# Swaps in an antibody Fv against sporulation initiation phosphotransferase F

The starting design is an antibody Fv modelled against helices and loops of sporulation initiation phosphotransferase F from Bacteroidota. All structures and binding outcomes here come from computation, not measurement.

Target: MPKIKILYIDDEDINLRLFKINLEKKYQIFTAQNGVQGLEILAQESDIQIVVSDMRMPYMNGEEFISKAKEIYPNIVYYILSGFDITDKIQEFIEKGTIKKHFRKPFNLKEIGLELEKAVSH

Starting design: VH: EVQLVQSGAEVKKPGSSVKVSCKASGGTFSKAIISWVRQAPGQGLEWMGVIWLKIGFTIYAQKFQGRVTITADESTSTAYMELSSLRSEDTAVYYCARGKTLFGALQYWGQGTLVTVSS VL: NFMLTQPHSVSESPGKTVTISCTRSSGSIGDFPVQWYQQRPGSAPTTVIYENNKRPSGVPDRFSGSIDSSSNSASLTISGLKTEDEADYYCQSGDLRHLYMVFGGGTKLTVL

Here is the predicted structure of the unmutated complex.
């Protein structure tokens, strides 16, 4: 069976590598260094089902990126990953269904892996 | 079969603004990625910015941030570049160009628009 | 931002081969595809090489492109030089991380 395609966006190369190395056995991982690059990947790869985005990024932060991406690709499942607890904006995103869940950094790969399995099983 | 036709030459005074148009035919304008590139007399090519119409997103070169505005009108298939607070060093030929990606090859070029800034 | 450095001018005789270099100042030349444009006096640029080594339809195969990681550079090679090849040539690349496009300074090719 073909691997599920996931896009991960983070401006720090070490985070991109860690996410990819730990999840690429099960998933096909695309990485982007900012939200603009992320949007270009989504335009090129029509089969991406899941997007995980860092919140703080230059040029287009995670909030702005997800808002633009959801408008164009509403069927993709979106997640935010940040170093902070849930903010008012993140809570609004969850309530509107813009994102499914928020994850706190540093990475809890067990938590993320379990959530991704639920997202692809349904 | 994409063609880009630009507005005519302009003579401007320092401190004023210029708005150059770039009318596209052929291809799908709503998905266009259009860059603006200028060339001062006897000088090289200088990237000014890009608009990605599908996303409604615009990126400006740092040198021009705050003075350049790139827009588009889908109903007329026309892109615009407006440069404000003109100086003599802004005298150049201004090109629009269309590519498939934000920073990749510019496949189709307009004919260029000479803007002369003199007192 | 990185810079792309080209020689200011090159010259060579008809029938011979010329190579125009394009050296990237920081980061790797392989980080983003390199394009080459030809510009004749009074005309808009036209693409002669895209994505390092590909030719658009209508560009003769005597135009070729390459990149070299050891010198951190790209090259445009024109063999069998013709007088109509006399033009300015620009390399171009970009940066998706920092969101900008870069042109080289340009090279004037004279065919003598």
């Amino acid at each position: 069976m073909p691997k599920i395609k996931i896009l991960y966006i983070d401006d720090e190369d070490i985070n991109l590598r860690l996410f990819k190395i730990n999840l690429e056995k099960k998933y096909q991982i695309f990485t982007a260094q900012n939200g603009v690059q992320g949007l270009e990947i989504l335009a090129q790869e029509s089969d991406i089902q899941i997007v995980v985005s860092d919140m703080r990024m230059p040029y287009m932060n995670g909030e702005e990126f997800i808002s633009k991406a959801k408008e164009i690709y509403p069927n993709i499942v979106y997640y935010i990953l940040s170093g902070f607890d849930i903010t008012d904006k993140i809570q609004e995103f969850i309530e509107k269904g813009t994102i499914k869940k928020h994850f706190r950094k540093p990475f809890n790969l067990k938590e993320i892996g379990l959530e991704l399995e639920k997202a692809v099983s349904h | 079969e994409v063609q880009l036709v630009q507005s005519g030459a302009e003579v401007k005074k320092p401190g004023s603004s210029v708005k150059v148009s770039c009318k596209a035919s052929g291809g799908t304008f709503s998905k266009a990625i259009i860059s603006w590139v200028r060339q001062a007399p006897g000088q090289g090519l200088e990237w000014m910015g890009v608009i990605w119409l599908k996303i409604g997103f615009t990126i400006y070169a740092q040198k021009f941030q705050g003075r350049v505005t790139i827009t588009a009108d889908e109903s007329t298939s026309t892109a615009y570049m407006e440069l404000s607070s003109l100086r003599s060093e802004d005298t150049a030929v201004y090109y629009c160009a269309r590519g498939k990606t934000l920073f990749g090859a510019l496949q189709y070029w307009g004919q260029g628009t000479l803007v002369t800034v003199s007192s | 931002n990185f810079m792309l450095t080209q020689p200011h001018s090159v010259s060579e005789s008809p029938g011979k081969t010329v190579t125009i270099s394009c050296t990237r100042s920081s980061g790797s030349i392989g980080d983003f595809p390199v394009q080459w444009y030809q510009q004749r006096p009074g005309s808009a640029p036209t693409t002669v090489i895209y994505e390092n080594n590909k030719r658009p339809s209508g560009v003769p195969d005597r135009f070729s492109g390459s990149i070299d990681s050891s010198s951190n550079s790209a090259s445009l090679t024109i063999s069998g030089l013709k007088t109509e090849d006399e033009a300015d040539y620009y390399c171009q690349s970009g940066d998706l991380r920092h969101l900008y496009m870069v042109f080289g300074g340009g090279t004037k090719l004279t065919v003598l």

Residues are numbered sequentially along each chain, not by an antibody scheme. In CDR-H2, heavy-chain Trp52 rests on target Leu39 and Glu40, and heavy-chain Phe57 on target Val36 and Met60. In CDR-H3, the backbone of heavy-chain Leu102 hydrogen-bonds to target Glu40.

In CDR-L3, light-chain Leu96 and Arg97 make backbone hydrogen bonds to target Asn34. The arginine also forms a salt bridge with target Asp13, hydrogen-bonds to the backbone of target Asp11 and lies against target Gln33. Light-chain Leu99 covers target Val36 and Tyr59.

## Round 1: asparagine in place of heavy-chain Trp52, tryptophan in place of heavy-chain Ile55

Problem. Heavy-chain Trp52 lies on target Leu39 and Glu40, while heavy-chain Ile55 grazes target Leu39, Lys68 and Ile72. How do the swaps fare together?

Solution. The variant is a far poorer predicted binder, and the start remains the running best. No reliable pose emerges. Losing the broad indole ring could remove packing, and adding one nearby could cause crowding, but the effects cannot be separated.

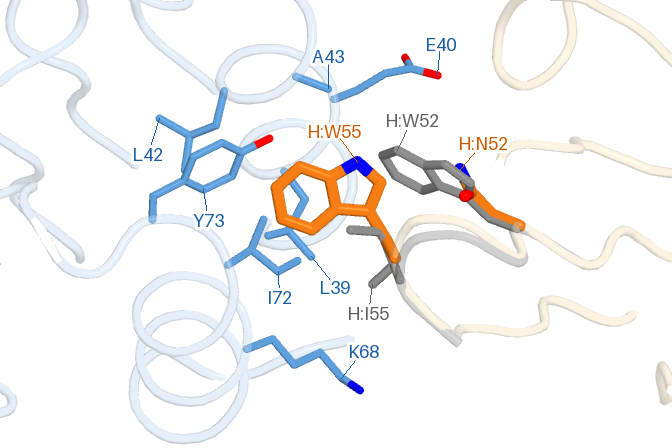
Asparagine in place of heavy-chain Trp52 and tryptophan in place of heavy-chain Ile55, overlaid on the earlier pose, with old side chains gray, new ones orange and target residues, including Leu39, Glu40, Lys68 and Ile72, blue. Only one of the repeated predictions is pictured each time, with dashes for its possible hydrogen bonds; a bond that most other predictions lack is treated as absent in the text.

## Round 2: valine in place of light-chain Leu99

Problem. The leucine contacts target Val36 and Tyr59. What does a side chain one carbon smaller do?

Solution. The predicted effect is strongly negative, so leucine stays. The antibody cannot be placed with confidence. Valine is also hydrophobic, but may be too short to reach both partners.

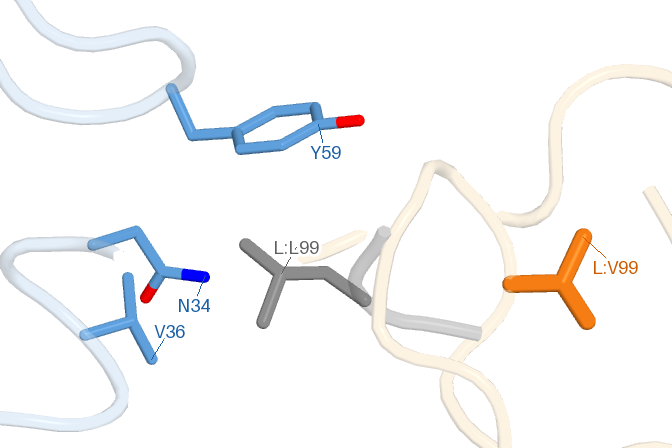
Valine in place of light-chain Leu99, overlaid on the earlier pose beside target Asn34, Val36 and Tyr59.

## Round 3: isoleucine in place of heavy-chain Thr101

Problem. This CDR-H3 threonine just brushes target Glu40. How does a nonpolar replacement compare?

Solution. The swap is expected to reduce affinity and is dropped. The pose is uncertain, though a small polar residue plausibly suits the glutamate's surroundings better than a larger hydrocarbon.

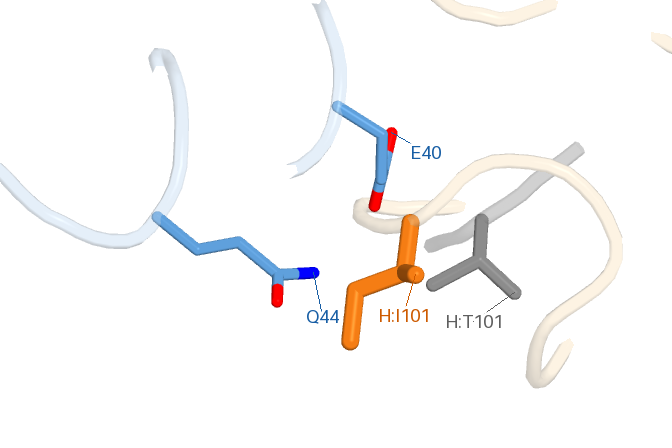
Isoleucine in place of heavy-chain Thr101, with target Glu40 and Gln44.

## Round 4: tryptophan in place of light-chain His98

Problem. This CDR-L3 histidine makes glancing contact with target Tyr59. What follows from a larger ring?

Solution. The modelled interface deteriorates sharply, and histidine is retained. With no dependable pose to inspect, one guess is that the indole disturbs the loop that positions light-chain Arg97 and Leu99.

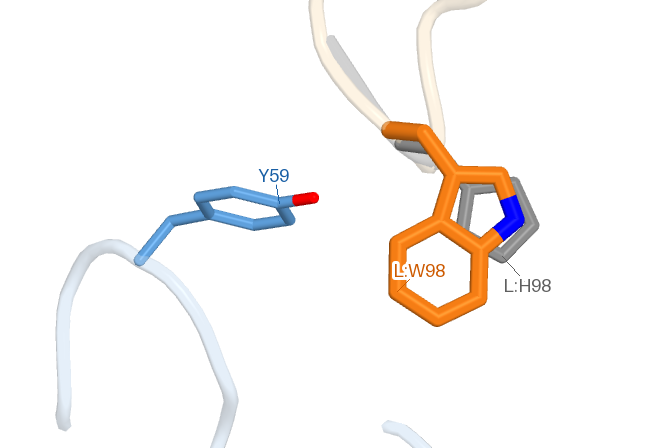
Tryptophan in place of light-chain His98, with target Tyr59.

## Round 5: aspartate in place of heavy-chain Gly56

Problem. This CDR-H2 glycine scarcely reaches target Lys68, on a helix. What does an acidic side chain change?

Solution. The predicted effect is positive, and the variant becomes the running best. Aspartate also only grazes the lysine, but the backbone of heavy-chain Ile55 gains a hydrogen bond to it. The negative charge may draw the lysine closer, or replacing flexible glycine may steady the loop.

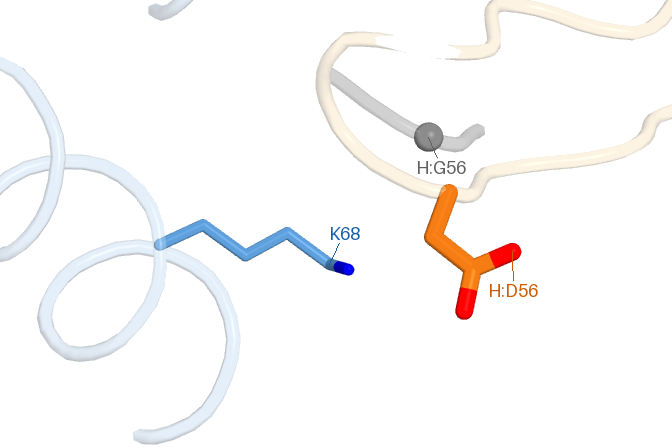
Aspartate in place of heavy-chain Gly56, with target Lys68.

## Round 6: leucine in place of heavy-chain Lys54, aspartate in place of light-chain Leu96

Problem. Heavy-chain Lys54, in CDR-H2, leans on target Ile72. In the running best, light-chain Leu96 touches target Gln37 and bonds through its backbone to target Asn34. What is the combined effect?

Solution. The modelled interface improves, and both swaps are carried forward. Those contacts persist, and the aspartate adds a hydrogen bond to target Gln37, though it sits near the like charge of target Glu40. The gain could come from that bond, from leucine's hydrophobic match with target Ile72, or both.

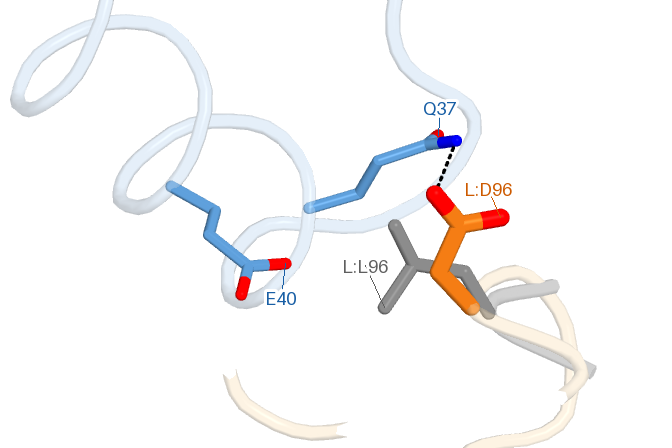
Aspartate in place of light-chain Leu96, with target Gln37 and Glu40.

## Round 7: phenylalanine in place of heavy-chain Trp52

Problem. The tryptophan spans target Leu39 and Glu40 on a helix. How does a single aromatic ring compare?

Solution. Predicted binding falls steeply, so tryptophan stays. No trustworthy pose results. Aromatic character alone seems insufficient, perhaps because this patch needs the indole's breadth or its polar NH.

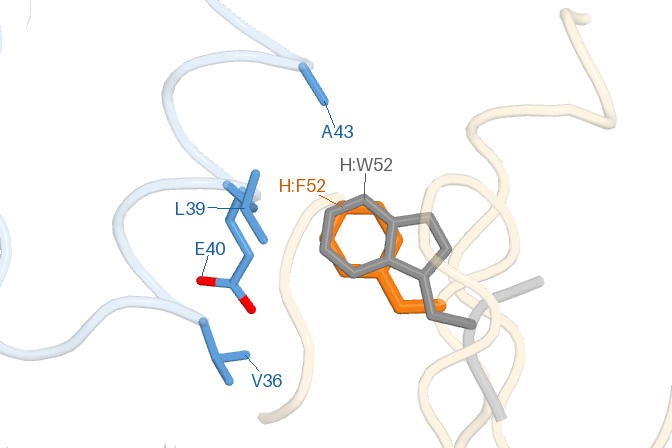
Phenylalanine in place of heavy-chain Trp52, with target Val36, Leu39, Glu40 and Ala43.

## Round 8: arginine in place of heavy-chain Leu102

Problem. The leucine lies against target Glu40 and hydrogen-bonds to it through the backbone. What happens with a positive charge here?

Solution. The swap is expected to reduce affinity greatly and is discarded. A salt bridge is conceivable, but the complex has no convincing arrangement. Arginine may be too long, or too costly to strip of water, where leucine fits.

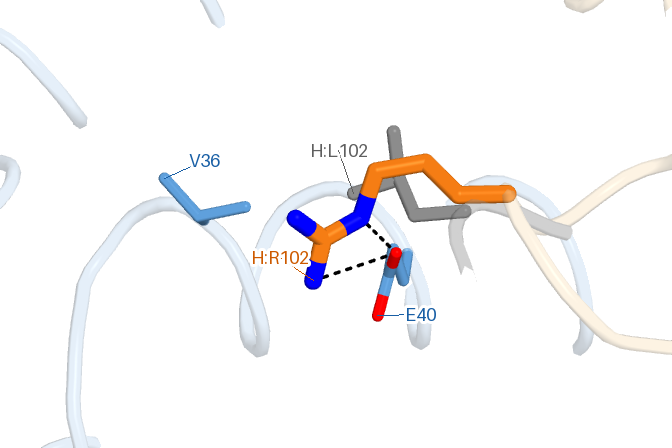
Arginine in place of heavy-chain Leu102, with target Val36 and Glu40.

## Round 9: isoleucine in place of heavy-chain Leu54

Problem. The leucine meets target Ile72. Does moving its branch point matter?

Solution. The result is a poorer predicted binder, and leucine remains. Isoleucine meets the same target residue, so the contacts do not explain the difference.

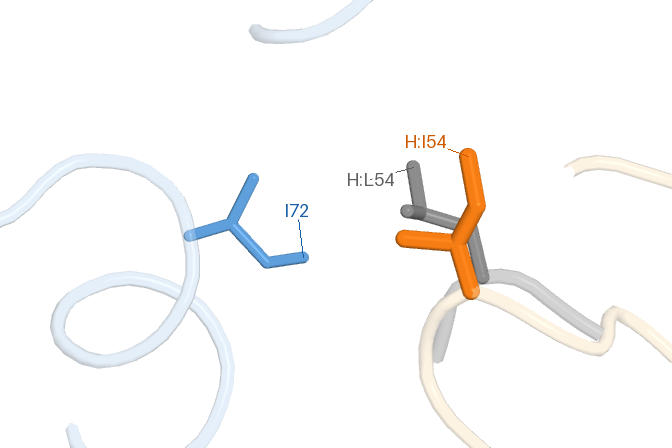
Isoleucine in place of heavy-chain Leu54, with target Ile72.

## Round 10: histidine in place of light-chain Asp96

Problem. The aspartate touches and hydrogen-bonds to target Gln37, sits near target Glu40 and makes a backbone bond to target Asn34. How does histidine fare?

Solution. This swap is expected to enhance affinity and joins the running best. Histidine keeps the backbone bond and the packing, while the hydrogen bond to target Gln37 and the like-charge pairing both disappear. Relief from repulsion probably outweighs the lost bond.

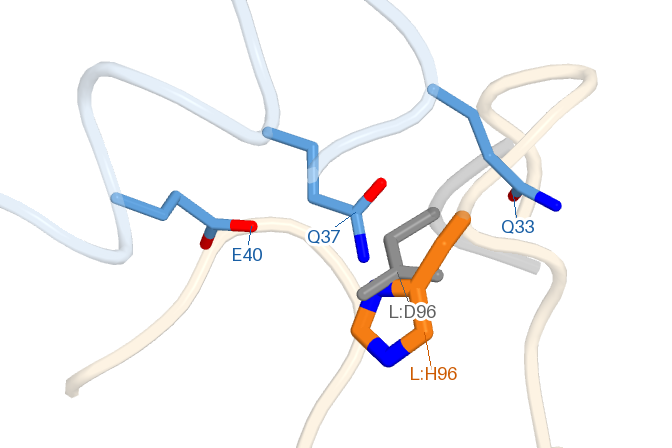
Histidine in place of light-chain Asp96, with target Gln33, Gln37 and Glu40.

## Round 11: tyrosine in place of heavy-chain Trp52

Problem. The tryptophan still covers target Leu39 and Glu40. What does a ring bearing a hydroxyl do?

Solution. The modelled interface deteriorates, leaving the running best unchanged. Tyrosine contacts target Glu40 but loses target Leu39, and heavy-chain Phe57 no longer rests on target Met60. This suggests that the indole both covers hydrophobic surface and helps seat its neighbour.

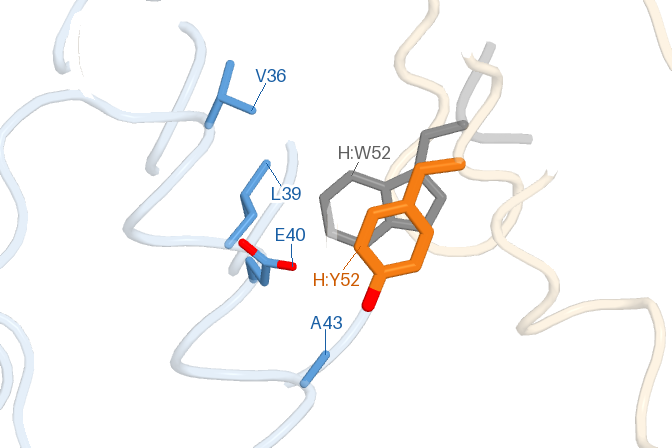
Tyrosine in place of heavy-chain Trp52, with target Val36, Leu39, Glu40 and Ala43.

## Round 12: tyrosine in place of heavy-chain Phe57

Problem. The phenylalanine sits against target Val36 and Met60. What comes of adding a hydroxyl?

Solution. The variant is a better predicted binder and takes over as the running best. The ring keeps both contacts and gains a hydrogen bond to the backbone of target Tyr59. That residue lies in a loop, where backbone groups are often free to pair, and the added bond likely explains the gain.

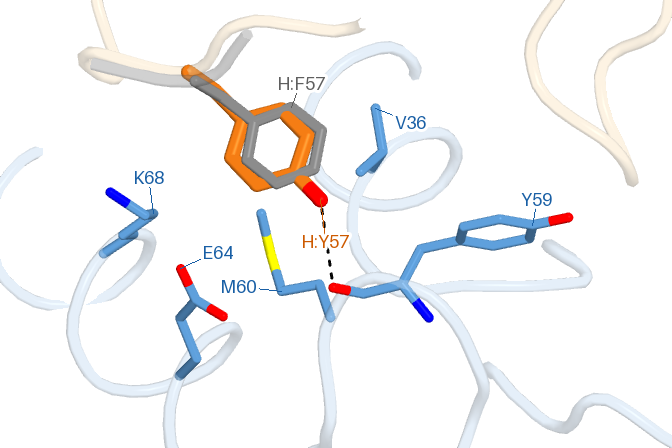
Tyrosine in place of heavy-chain Phe57, with target Val36, Tyr59 and Met60.

## Round 13: isoleucine in place of heavy-chain Tyr57

Problem. The tyrosine touches target Val36 and Met60 and bonds to the backbone of target Tyr59. How does a branched aliphatic residue compare?

Solution. The predicted effect is negative, so tyrosine is kept. Isoleucine contacts target Val36 and Lys68, and heavy-chain Ile55 now settles on target Ile72. The new contacts apparently cannot repay the loss of target Met60 and the hydrogen bond.

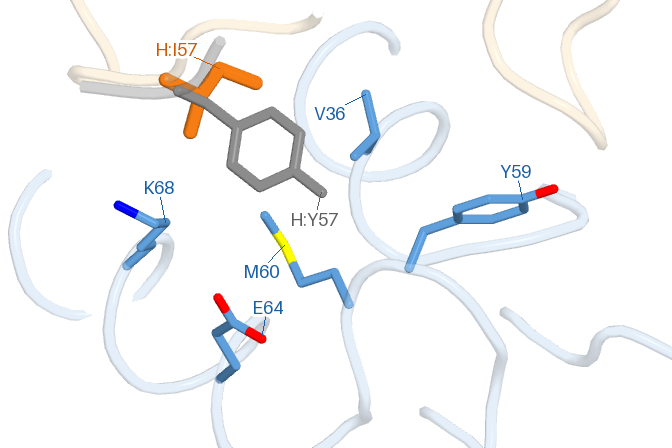
Isoleucine in place of heavy-chain Tyr57, with target Val36, Tyr59, Met60 and Lys68.

## Round 14: valine in place of heavy-chain Trp52, isoleucine in place of light-chain Arg97

Problem. The tryptophan now lies across target Leu39, Glu40 and Ala43. The arginine engages target Asp11, Asp13, Gln33 and Asn34. What do two smaller hydrophobic residues do?

Solution. The modelled interface deteriorates severely, and neither swap is kept. No credible pose is found. Valine lacks the indole's surface and isoleucine cannot form a salt bridge, so either or both may be responsible.

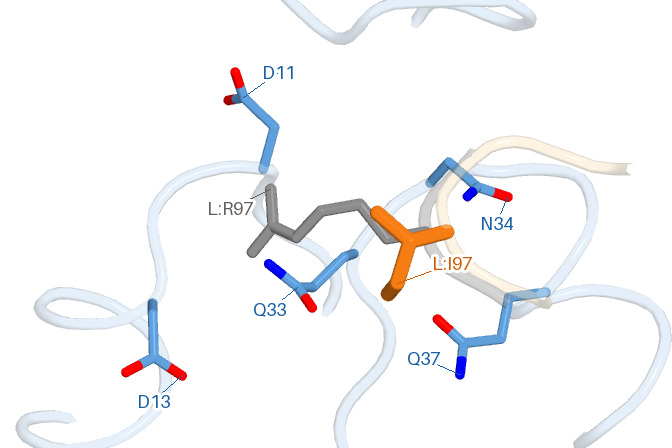
Isoleucine in place of light-chain Arg97, with target Asp11, Asp13, Gln33 and Asn34.

## The overall best design

The round 12 variant is a far better predicted binder than the start, with a confidently modelled interface. It carries heavy-chain Leu54, Asp56 and Tyr57 and light-chain His96.

Final design: VH: EVQLVQSGAEVKKPGSSVKVSCKASGGTFSKAIISWVRQAPGQGLEWMGVIWLLIDYTIYAQKFQGRVTITADESTSTAYMELSSLRSEDTAVYYCARGKTLFGALQYWGQGTLVTVSS VL: NFMLTQPHSVSESPGKTVTISCTRSSGSIGDFPVQWYQQRPGSAPTTVIYENNKRPSGVPDRFSGSIDSSSNSASLTISGLKTEDEADYYCQSGDHRHLYMVFGGGTKLTVL

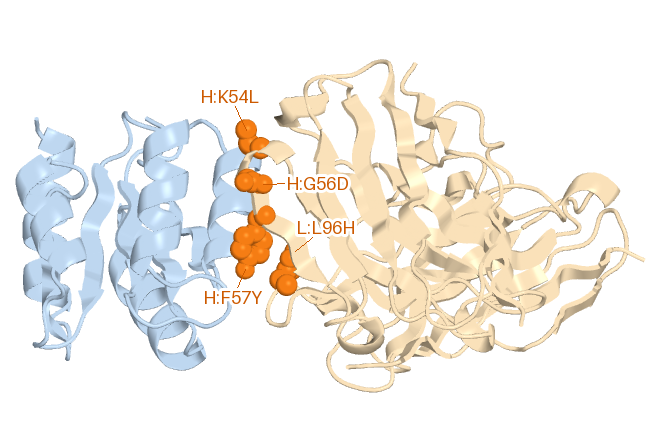
The whole final complex, with the target pale blue, the binder pale orange and side chains that differ from the start as orange spheres.

## What this target wants

On the heavy chain, the predictions favor tryptophan at 52 over target Leu39, Glu40 and Ala43, and tyrosine at 57, which combines packing with a bond to the target's backbone. They also favor aspartate at 56 near target Lys68, leucine over isoleucine at 54, and leucine over arginine at 102.

On the light chain, they favor histidine over aspartate at 96, near target Glu40, and leucine's reach at 99. Light-chain Arg97 supplies a polar network around target Asp11 and Asp13, although no round changes it alone.

The predictions argue against shrinking heavy-chain Trp52 or light-chain Leu99, removing the ring at heavy-chain 57, and adding hydrophobic bulk at heavy-chain Thr101 or light-chain His98. Charge seems to help only where the side chain also fits, so a nearby opposite charge is not enough reason to give up a well-packed residue.